Designing a minibinder for a LytR/AlgR family response regulator

The target is a LytR/AlgR family response regulator transcription factor from Cytophagales, or possibly one domain of it. Its site combines a helical face bearing Asn13, Leu17 and Arg24, loops around Pro101 and Arg172, and a stretch around Gln217.

Target sequence: MKLKCLIVDDEPNAVLLLESYIKRLPYLSLQKSCYNGIEVLDFLKNNAVDLILLDINMPMLNGMDLSSTISDQVGIIFTTAYSEYAVESYERNAIDYLLKPITFVRFQKALSLLNTEKPQINQTTSESVDWLYIKSGTEFIRIEFDDILFVKGEREYISIHTISKKHLIYKRMKEIENQLPSNFCRVHQSFIVNLTKIDKVIQNNITIGKAHIPISQSYKAAFLKRIEKYLL

Starting binder: SNEEILGPLLPEIEDAGEENDKEEVKDLIDIILKIIKNSKEKEEDKKFVIEALQEILQDDRIKEDVKEILRNFMEVLRQ

Structure prediction before any mutation:
Amino acid sequence: MKLKCLIVDDEPNAVLLLESYIKRLPYLSLQKSCYNGIEVLDFLKNNAVDLILLDINMPMLNGMDLSSTISDQVGIIFTTAYSEYAVESYERNAIDYLLKPITFVRFQKALSLLNTEKPQINQTTSESVDWLYIKSGTEFIRIEFDDILFVKGEREYISIHTISKKHLIYKRMKEIENQLPSNFCRVHQSFIVNLTKIDKVIQNNITIGKAHIPISQSYKAAFLKRIEKYLL
Amino acid sequence: SNEEILGPLLPEIEDAGEENDKEEVKDLIDIILKIIKNSKEKEEDKKFVIEALQEILQDDRIKEDVKEILRNFMEVLRQ
Repeated sequence: MKLKCLIVDDEPNAVLLLESYIKRLPYLSLQKSCYNGIEVLDFLKNNAVDLILLDINMPMLNGMDLSSTISDQVGIIFTTAYSEYAVESYERNAIDYLLKPITFVRFQKALSLLNTEKPQINQTTSESVDWLYIKSGTEFIRIEFDDILFVKGEREYISIHTISKKHLIYKRMKEIENQLPSNFCRVHQSFIVNLTKIDKVIQNNITIGKAHIPISQSYKAAFLKRIEKYLL
Repeated sequence: SNEEILGPLLPEIEDAGEENDKEEVKDLIDIILKIIKNSKEKEEDKKFVIEALQEILQDDRIKEDVKEILRNFMEVLRQ
């Protein structure tokens, strides 16, 4: 059964991005793309939806005001260009808040919170863990997220670089990216960094200890947006 | 420029290319072309996409026929 969703954003190119993401997820069905609040209200008069992707920063009728007129049974995922602090000042029953630029991985994570028909024990904050297990030969090794400095892609493998040593595992960058918590950020096709471990950033290079990690063009805007709130 | 919109689409092209999904690669190219058509800064957006595609062409997991699709796209952008 497909989830019926709306996109609400006054920027046509932002709508195109989210339309492309929805097309890739077979459990979603885009019902309409709306460019203002009037279109949303008109559509909802005669149509039911399960999810609304709602831009906060629309002119005339902002997304937060619009959300208060929508049924509590409809899931809302807000999108915003503003930092997490501005969003935290609003108390809404939103499923998630997506900071622009919106990556596909972040979009998928937000949607994982929608499955109310099957219990998602690991979807509550009280059930979050601070570690993961990797298989190394015949062993399972626990790695604390706080010990991870960065992850590097190496053709068929990835290497997890911790404070003490590195662990080579047979896994794809996208798979590990999905399992890492929010303080990790993909910055290159071959690098994910722990934002809490960055020593400095110079042009397109990140320094973590002795490591020098490049930032690629495709990931640069999202990375800069993630660190923006920590700059003086 | 449209880097905040275009940037996230480029990794999706690379992922689709690694999966040898030519239809998805072509679909993503079409979306990028629409975004550039709507842009007030077309030449800056084209330059951004070309530079990102040059990085993607270095991905050894992408087969040559997909890389040729990407090179043809770069030629379209250079016009």

The binder has 79 residues and meets the site mainly through three helices. All structures here are model-generated, and all effects on binding are predicted from them, not measured. Each design is made from, and compared with, the best design so far. Replacements are always in the binder.

Design 1. Would replacing Glu4 with Arg, Ile5 with Met and Pro8 with Met make a stronger or a weaker candidate for binding? Prediction: far weaker, it seems. In the starting binder's first helix, Glu4 rests on target Pro101, Ile5 on Asn13 and Ala14, and Pro8 on Pro101 and Ile102. Longer side chains may fit this patch poorly, but the variant cannot be placed reliably, and no single replacement can be blamed.

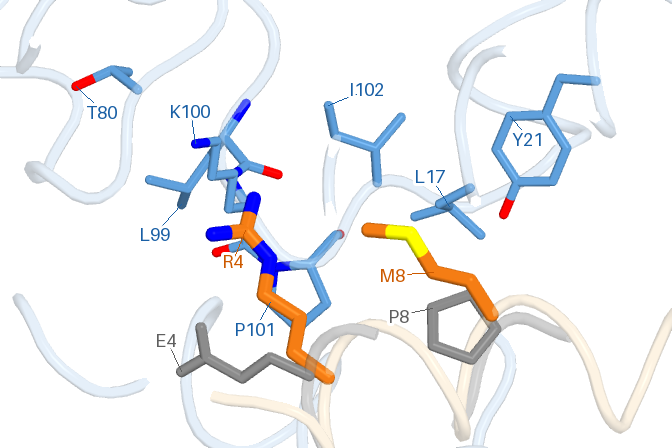
Pro8 to Met and Glu4 to Arg, laid onto the earlier pose near target Lys100, Pro101 and Ile102, with old side chains gray, new ones orange and target residues blue. These views use one predicted model apiece and draw its polar contacts as dashes; only those that persist from model to model count as bonds in the text.

Design 2. How do Leu9 to Glu, Ile35 to Leu and Glu51 to Arg affect recognition of the target? Prediction: recognition suffers badly. Originally Leu9 lies against target Leu17, Ile35 touches Asn13 and Leu16, and Glu51 hydrogen-bonds to Gln217. A charge beside hydrophobic Leu17 is a plausible cost, but the three replacements come together and yield no trustworthy arrangement to inspect.

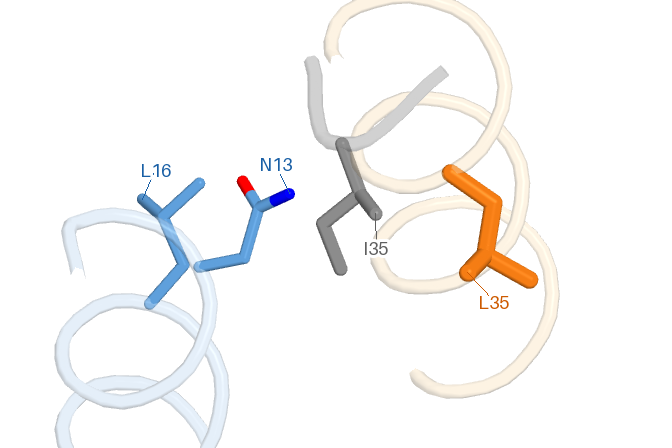
Ile35 to Leu, laid onto the earlier pose beside target Asn13 and Leu16.

Design 3. Do Asp27 to Glu, Phe48 to Tyr and Arg61 to Glu improve affinity? Prediction: no, affinity holds about steady. Glu27, in the second helix, keeps the salt bridge to target Lys23. Tyr48, in the third, still leans on target Gln217 and adds a hydrogen bond to its backbone. In a loop, Arg61 sits near the like charge of target Arg172, whereas Glu61 just grazes Arg155. These apparent gains bring no net benefit, and the starting binder stays.

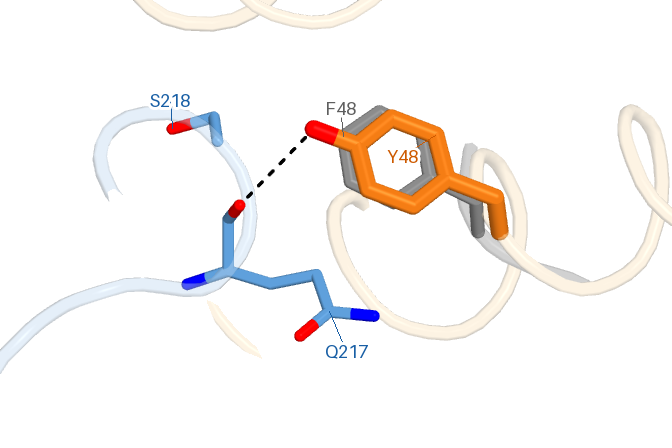
Phe48 to Tyr beside target Gln217 and Ser218.

Design 4. Do Glu12 to Ile, Glu18 to Ser and Phe48 to Trp make the association less stable? Prediction: yes, much less stable. Glu12 touches target Phe104 and pairs with Arg24, Glu18 pairs with target Arg172, and Phe48 rests on target Gln217. Removing two acids that face basic residues could explain the loss, though the bulkier Trp may contribute. No dependable model of the complex emerges to settle it.

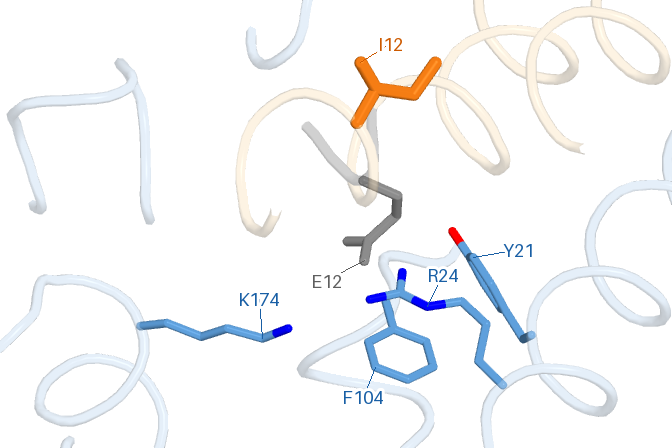
Glu12 to Ile, laid onto the earlier pose among target Tyr21, Arg24, Phe104 and Lys174.

Design 5. Does Leu28 to Tyr do anything to binding? Prediction: yes, it strengthens it. Leu28, in the second helix, has no lasting contact with the target. Tyr28 lies against target Arg24 and hydrogen-bonds to it, as binder Glu12 and Glu24 stop packing there. A ring tipped with a hydroxyl probably suits arginine's flat, polar end. Binder Ile5 also gains contact with target Leu17. Tyr28 is carried forward.

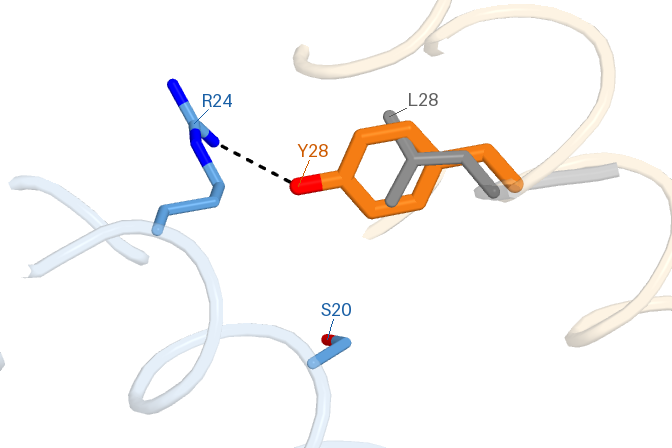
Leu28 to Tyr beside target Ser20 and Arg24.

Design 6. Would Phe48 to Tyr alone make a stronger or a weaker candidate? Prediction: neither; it seems equivalent. Both rings rest on target Gln217, and the hydroxyl again reaches its backbone. The bond may only repay the cost of taking those groups out of water. Phe48 stays for now.

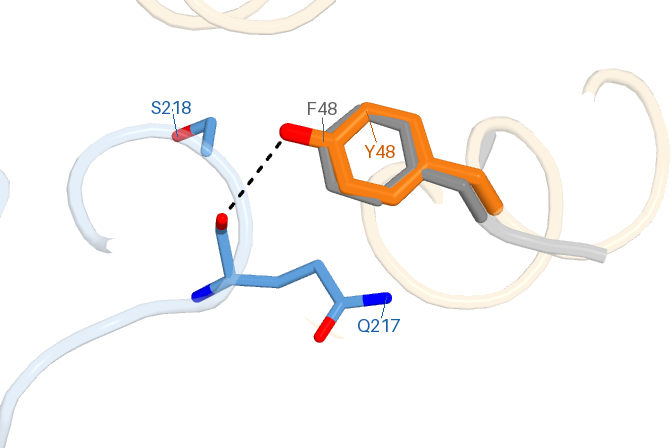
Phe48 to Tyr near target Gln217 and Ser218.

Design 7. What does Pro11 to Ala do to recognition? Prediction: recognition improves. Pro11 touches target Ser218 and Tyr219, while Ala11 keeps only Tyr219. Alanine supplies the backbone NH that proline lacks, so the first helix may settle more comfortably. Along it, Pro8 trades target Ile102 for Leu17, and Glu18 comes to rest on target Gln189. Ala11 is kept.

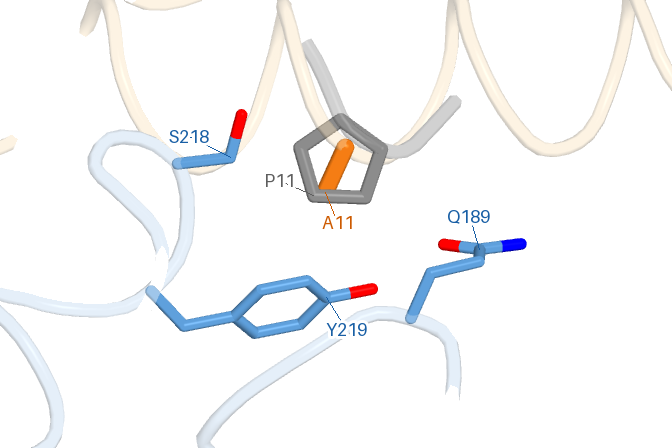
Pro11 to Ala near target Gln189, Ser218 and Tyr219.

Design 8. Do Ile31 to Thr, Phe48 to Tyr and Arg61 to Tyr raise affinity? Prediction: yes, affinity rises. Ile31 by now only brushes target Leu16 and Ser20, whereas the smaller Thr31 settles against Leu16. Tyr48 makes its backbone bond to target Gln217. Arg61 gives up a hydrogen bond to target Ser190, and Tyr61 lies against Arg155, removing a positive charge from a basic neighborhood. Tyr48 alone is neutral in design 6, which hints at the other two or the combination, without singling one out. All three are kept.

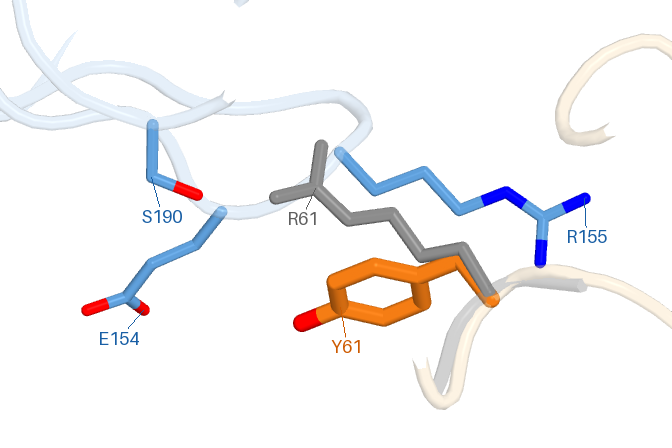
Arg61 to Tyr near target Glu154, Arg155 and Ser190.

Design 9. Does Glu19 to Asp destabilize the association? Prediction: no, stability is about the same. Either acid in this first-helix position forms a salt bridge with target Arg172, so the exact length seems unimportant. Glu19 stays.

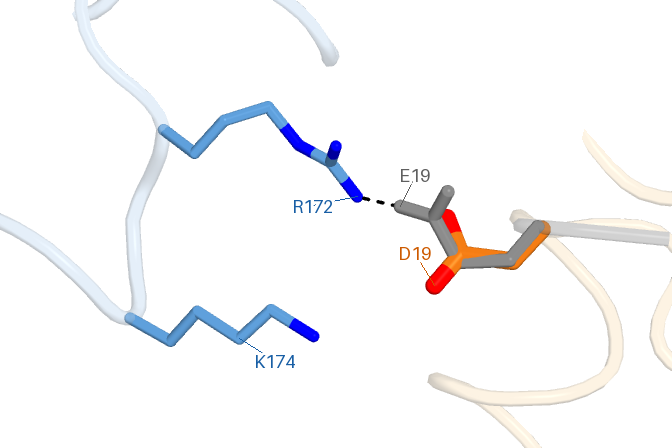
Glu19 to Asp near target Arg172 and Lys174.

Design 10. Does Val49 to Leu affect binding at all? Prediction: not really, it is neutral. Neither side chain makes steady contact with the target from this third-helix position, so the extra carbon has little to offer the interface. Val49 stays.

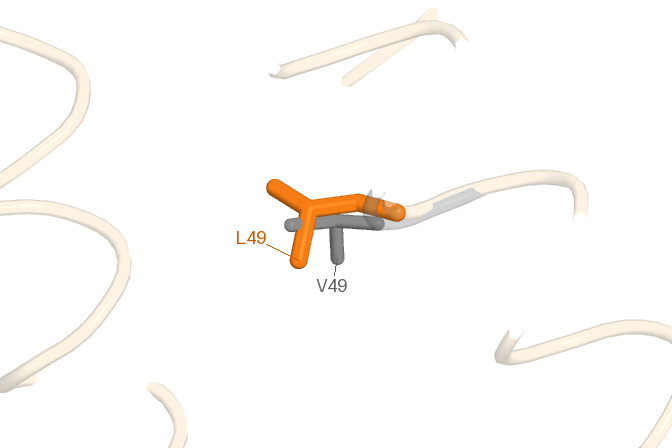
Val49 to Leu, with no target residue close enough to be drawn.

Design 11. Would Glu24 to Val make a stronger or a weaker candidate? Prediction: stronger, it seems. In the best design so far, binder Glu24 in the second helix both touches target Arg24 and forms a salt bridge with it. Valine keeps only the packing, so the contacts alone do not explain the gain. Perhaps the charge is dispensable because binder Asp27 can also pair with that arginine. Val24 is carried forward.

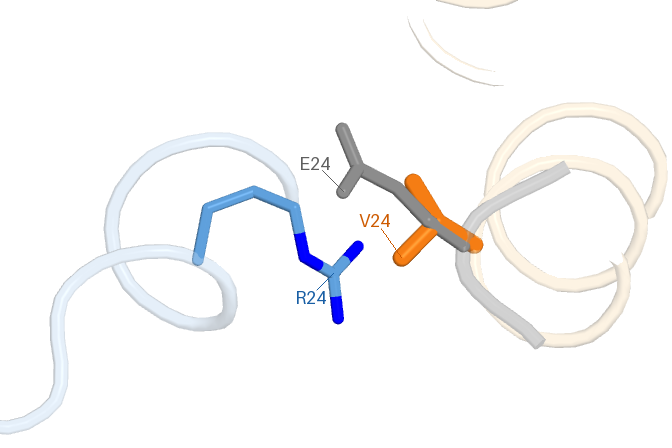
Binder Glu24 to Val beside target Arg24.

Design 12. How does Glu12 to Tyr affect recognition? Prediction: recognition suffers greatly. Glu12 now touches target Phe104 and forms a salt bridge with Lys174. Tyr12 rests on Phe104 and Arg24 but has no charge to offer. Binder Asp15 also loses Lys174, and Glu51 loses its bond to target Gln217. Ring packing apparently cannot replace the acid, a reading consistent with Ile12 in design 4. Glu12 stays.

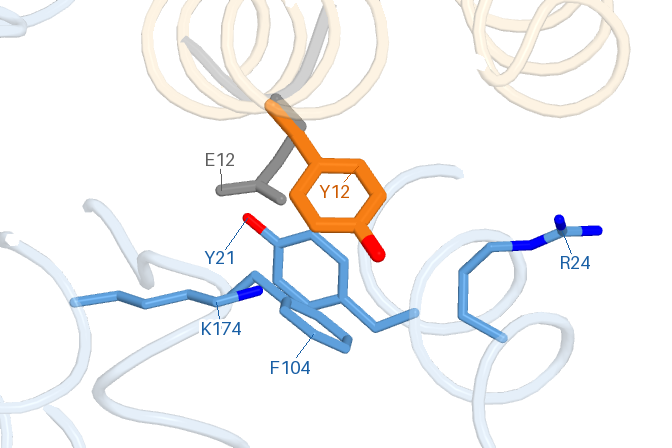
Glu12 to Tyr among target Tyr21, Arg24, Phe104 and Lys174.

Design 13. Does Ile56 to Phe improve affinity? Prediction: no, affinity is about level. Both side chains only skim target Ser218 from the third helix, so the ring apparently finds little to grip. A new contact between binder Ala52 and target Gln217 makes no evident difference. Ile56 stays.

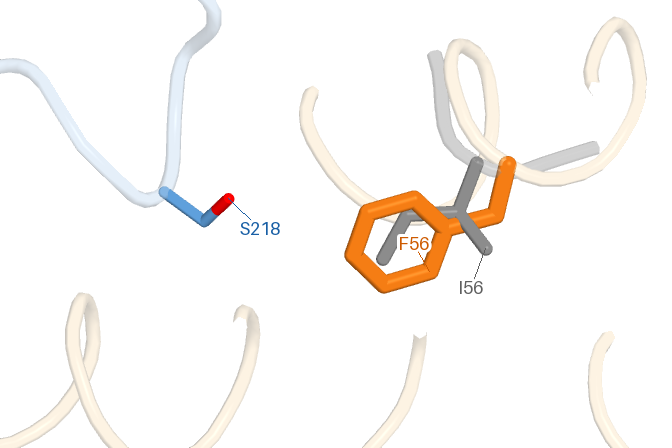
Ile56 to Phe near target Ser218.

Design 14. Does Leu9 to Ile make the association less stable? Prediction: no, stability is little changed. Both isomers cover target Leu17, suggesting that hydrophobic character matters more than branching. Elsewhere, binder Asn38 gains a hydrogen bond to target Asn13 while Glu51 loses its bond to target Gln217. Leu9 stays.

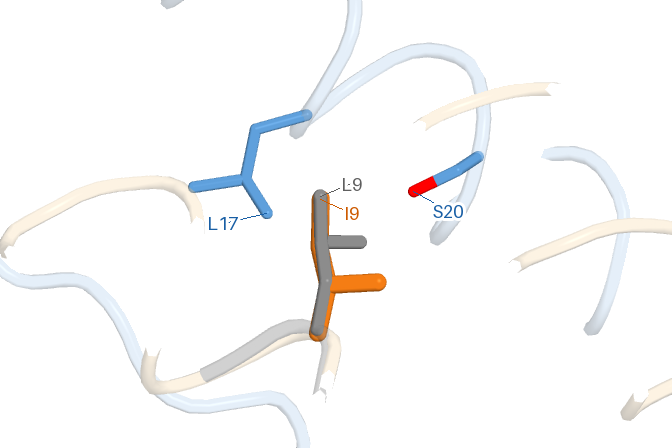
Leu9 to Ile near target Leu17 and Ser20.

Design 15. Does Leu10 to Pro do anything to binding? Prediction: yes, it weakens it sharply. Leu10 hardly reaches target Ser218, and Pro10 actually packs against it. Proline, however, probably distorts the first helix, whose contacts shift. Binder Glu4 leaves target Pro101 for a salt bridge with Lys225, and Glu12 loses its bridge to target Lys174. Leu10 stays.

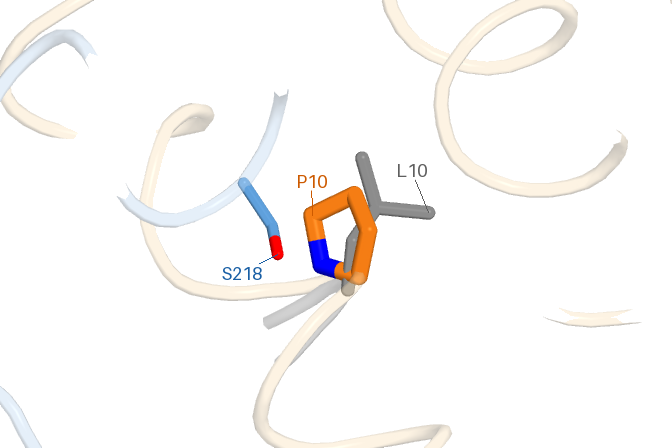
Leu10 to Pro beside target Ser218.

Design 16. Would Tyr28 to Arg make a stronger or a weaker candidate? Prediction: weaker, it seems. Tyr28 now lies against target Ser20 and Arg24. Arg28 keeps both contacts and adds a hydrogen bond to the Ser20 backbone, but brings a positive charge close to Arg24. Repulsion may outweigh the new bond, and binder Glu12 and Glu51 also lose their links to target Lys174 and Gln217. Tyr28 stays.

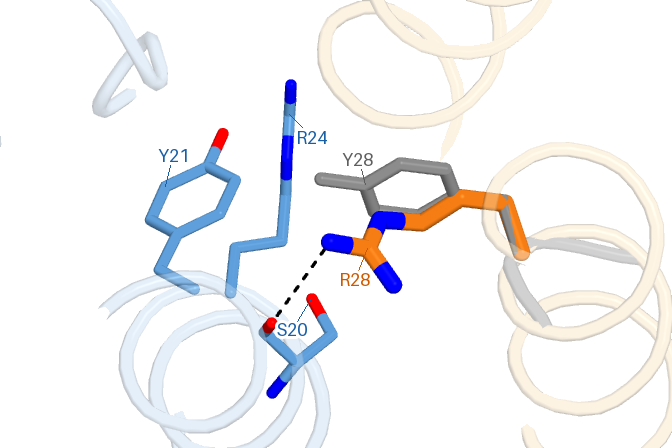
Tyr28 to Arg near target Ser20, Tyr21 and Arg24.

Design 17. What does Ile35 to Val do to recognition? Prediction: recognition looks essentially the same. Ile35, in the second helix, rests on target Asn13, while Val35 touches both Asn13 and Leu16. Either branched side chain seems adequate, and Ile35 stays.

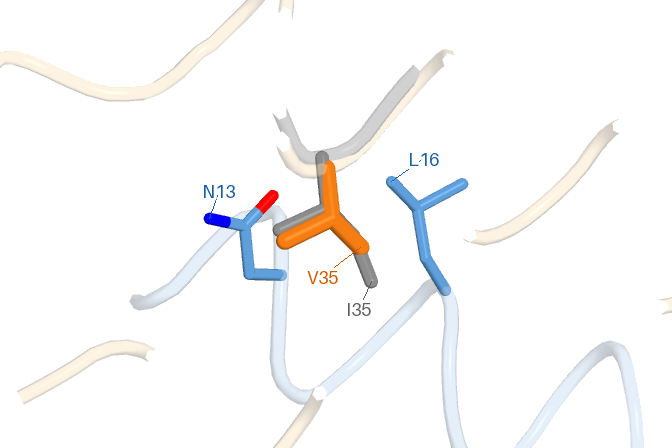
Ile35 to Val beside target Asn13 and Leu16.

Design 18. Does Glu4 to Gln improve affinity? Prediction: no, affinity is steady. These similarly shaped side chains both rest on target Pro101, so the negative charge appears unnecessary here. Glu4 stays.

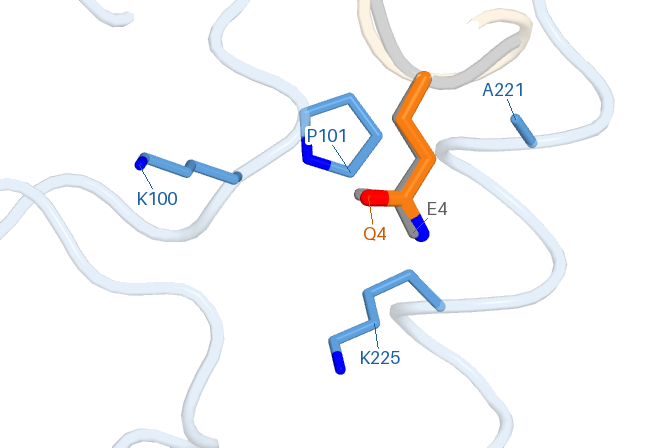
Glu4 to Gln near target Lys100, Pro101, Ala221 and Lys225.

The best design overall is design 11, which carries Pro11 to Ala, Glu24 to Val, Leu28 to Tyr, Ile31 to Thr, Phe48 to Tyr and Arg61 to Tyr. Its interface is modelled with confidence, and it is predicted to bind far better than the starting binder.

Final binder: SNEEILGPLLAEIEDAGEENDKEVVKDYIDTILKIIKNSKEKEEDKKYVIEALQEILQDDYIKEDVKEILRNFMEVLRQ

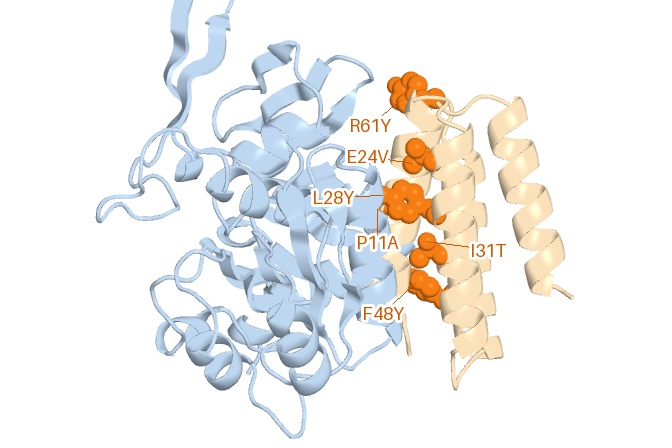
The whole final complex, with the target pale blue, the binder pale orange and the side chains that differ from the start as orange spheres.

What does this target want from a binder? Along the first helix, the predictions favor an acidic face, with Glu12 and Asp15 toward target Lys174 and either acid at 19 toward target Arg172. They also favor keeping hydrophobic Ile5 and Leu or Ile at 9 over target Leu17, with Ala11 against target Tyr219.

In the second helix, they favor uncharged packing on target Arg24, from Tyr28 and Val24, with Asp27 supplying a countercharge. Ile or Val serves at 35 against target Asn13. Thr31 on target Leu16, Tyr48 on Gln217 and Tyr61 on Arg155 are favored as a set, while binder Glu51 and Glu55 add hydrogen bonds to target Gln217.

The predictions argue against proline at binder positions 10 and 11, against trading away the acid at 12, and against a positive charge at 28. Lengthening positions 4, 5 and 8 together also fares badly, as does a combination that puts a charge at 9. An added contact or hydrogen bond is not in itself enough to improve predicted binding.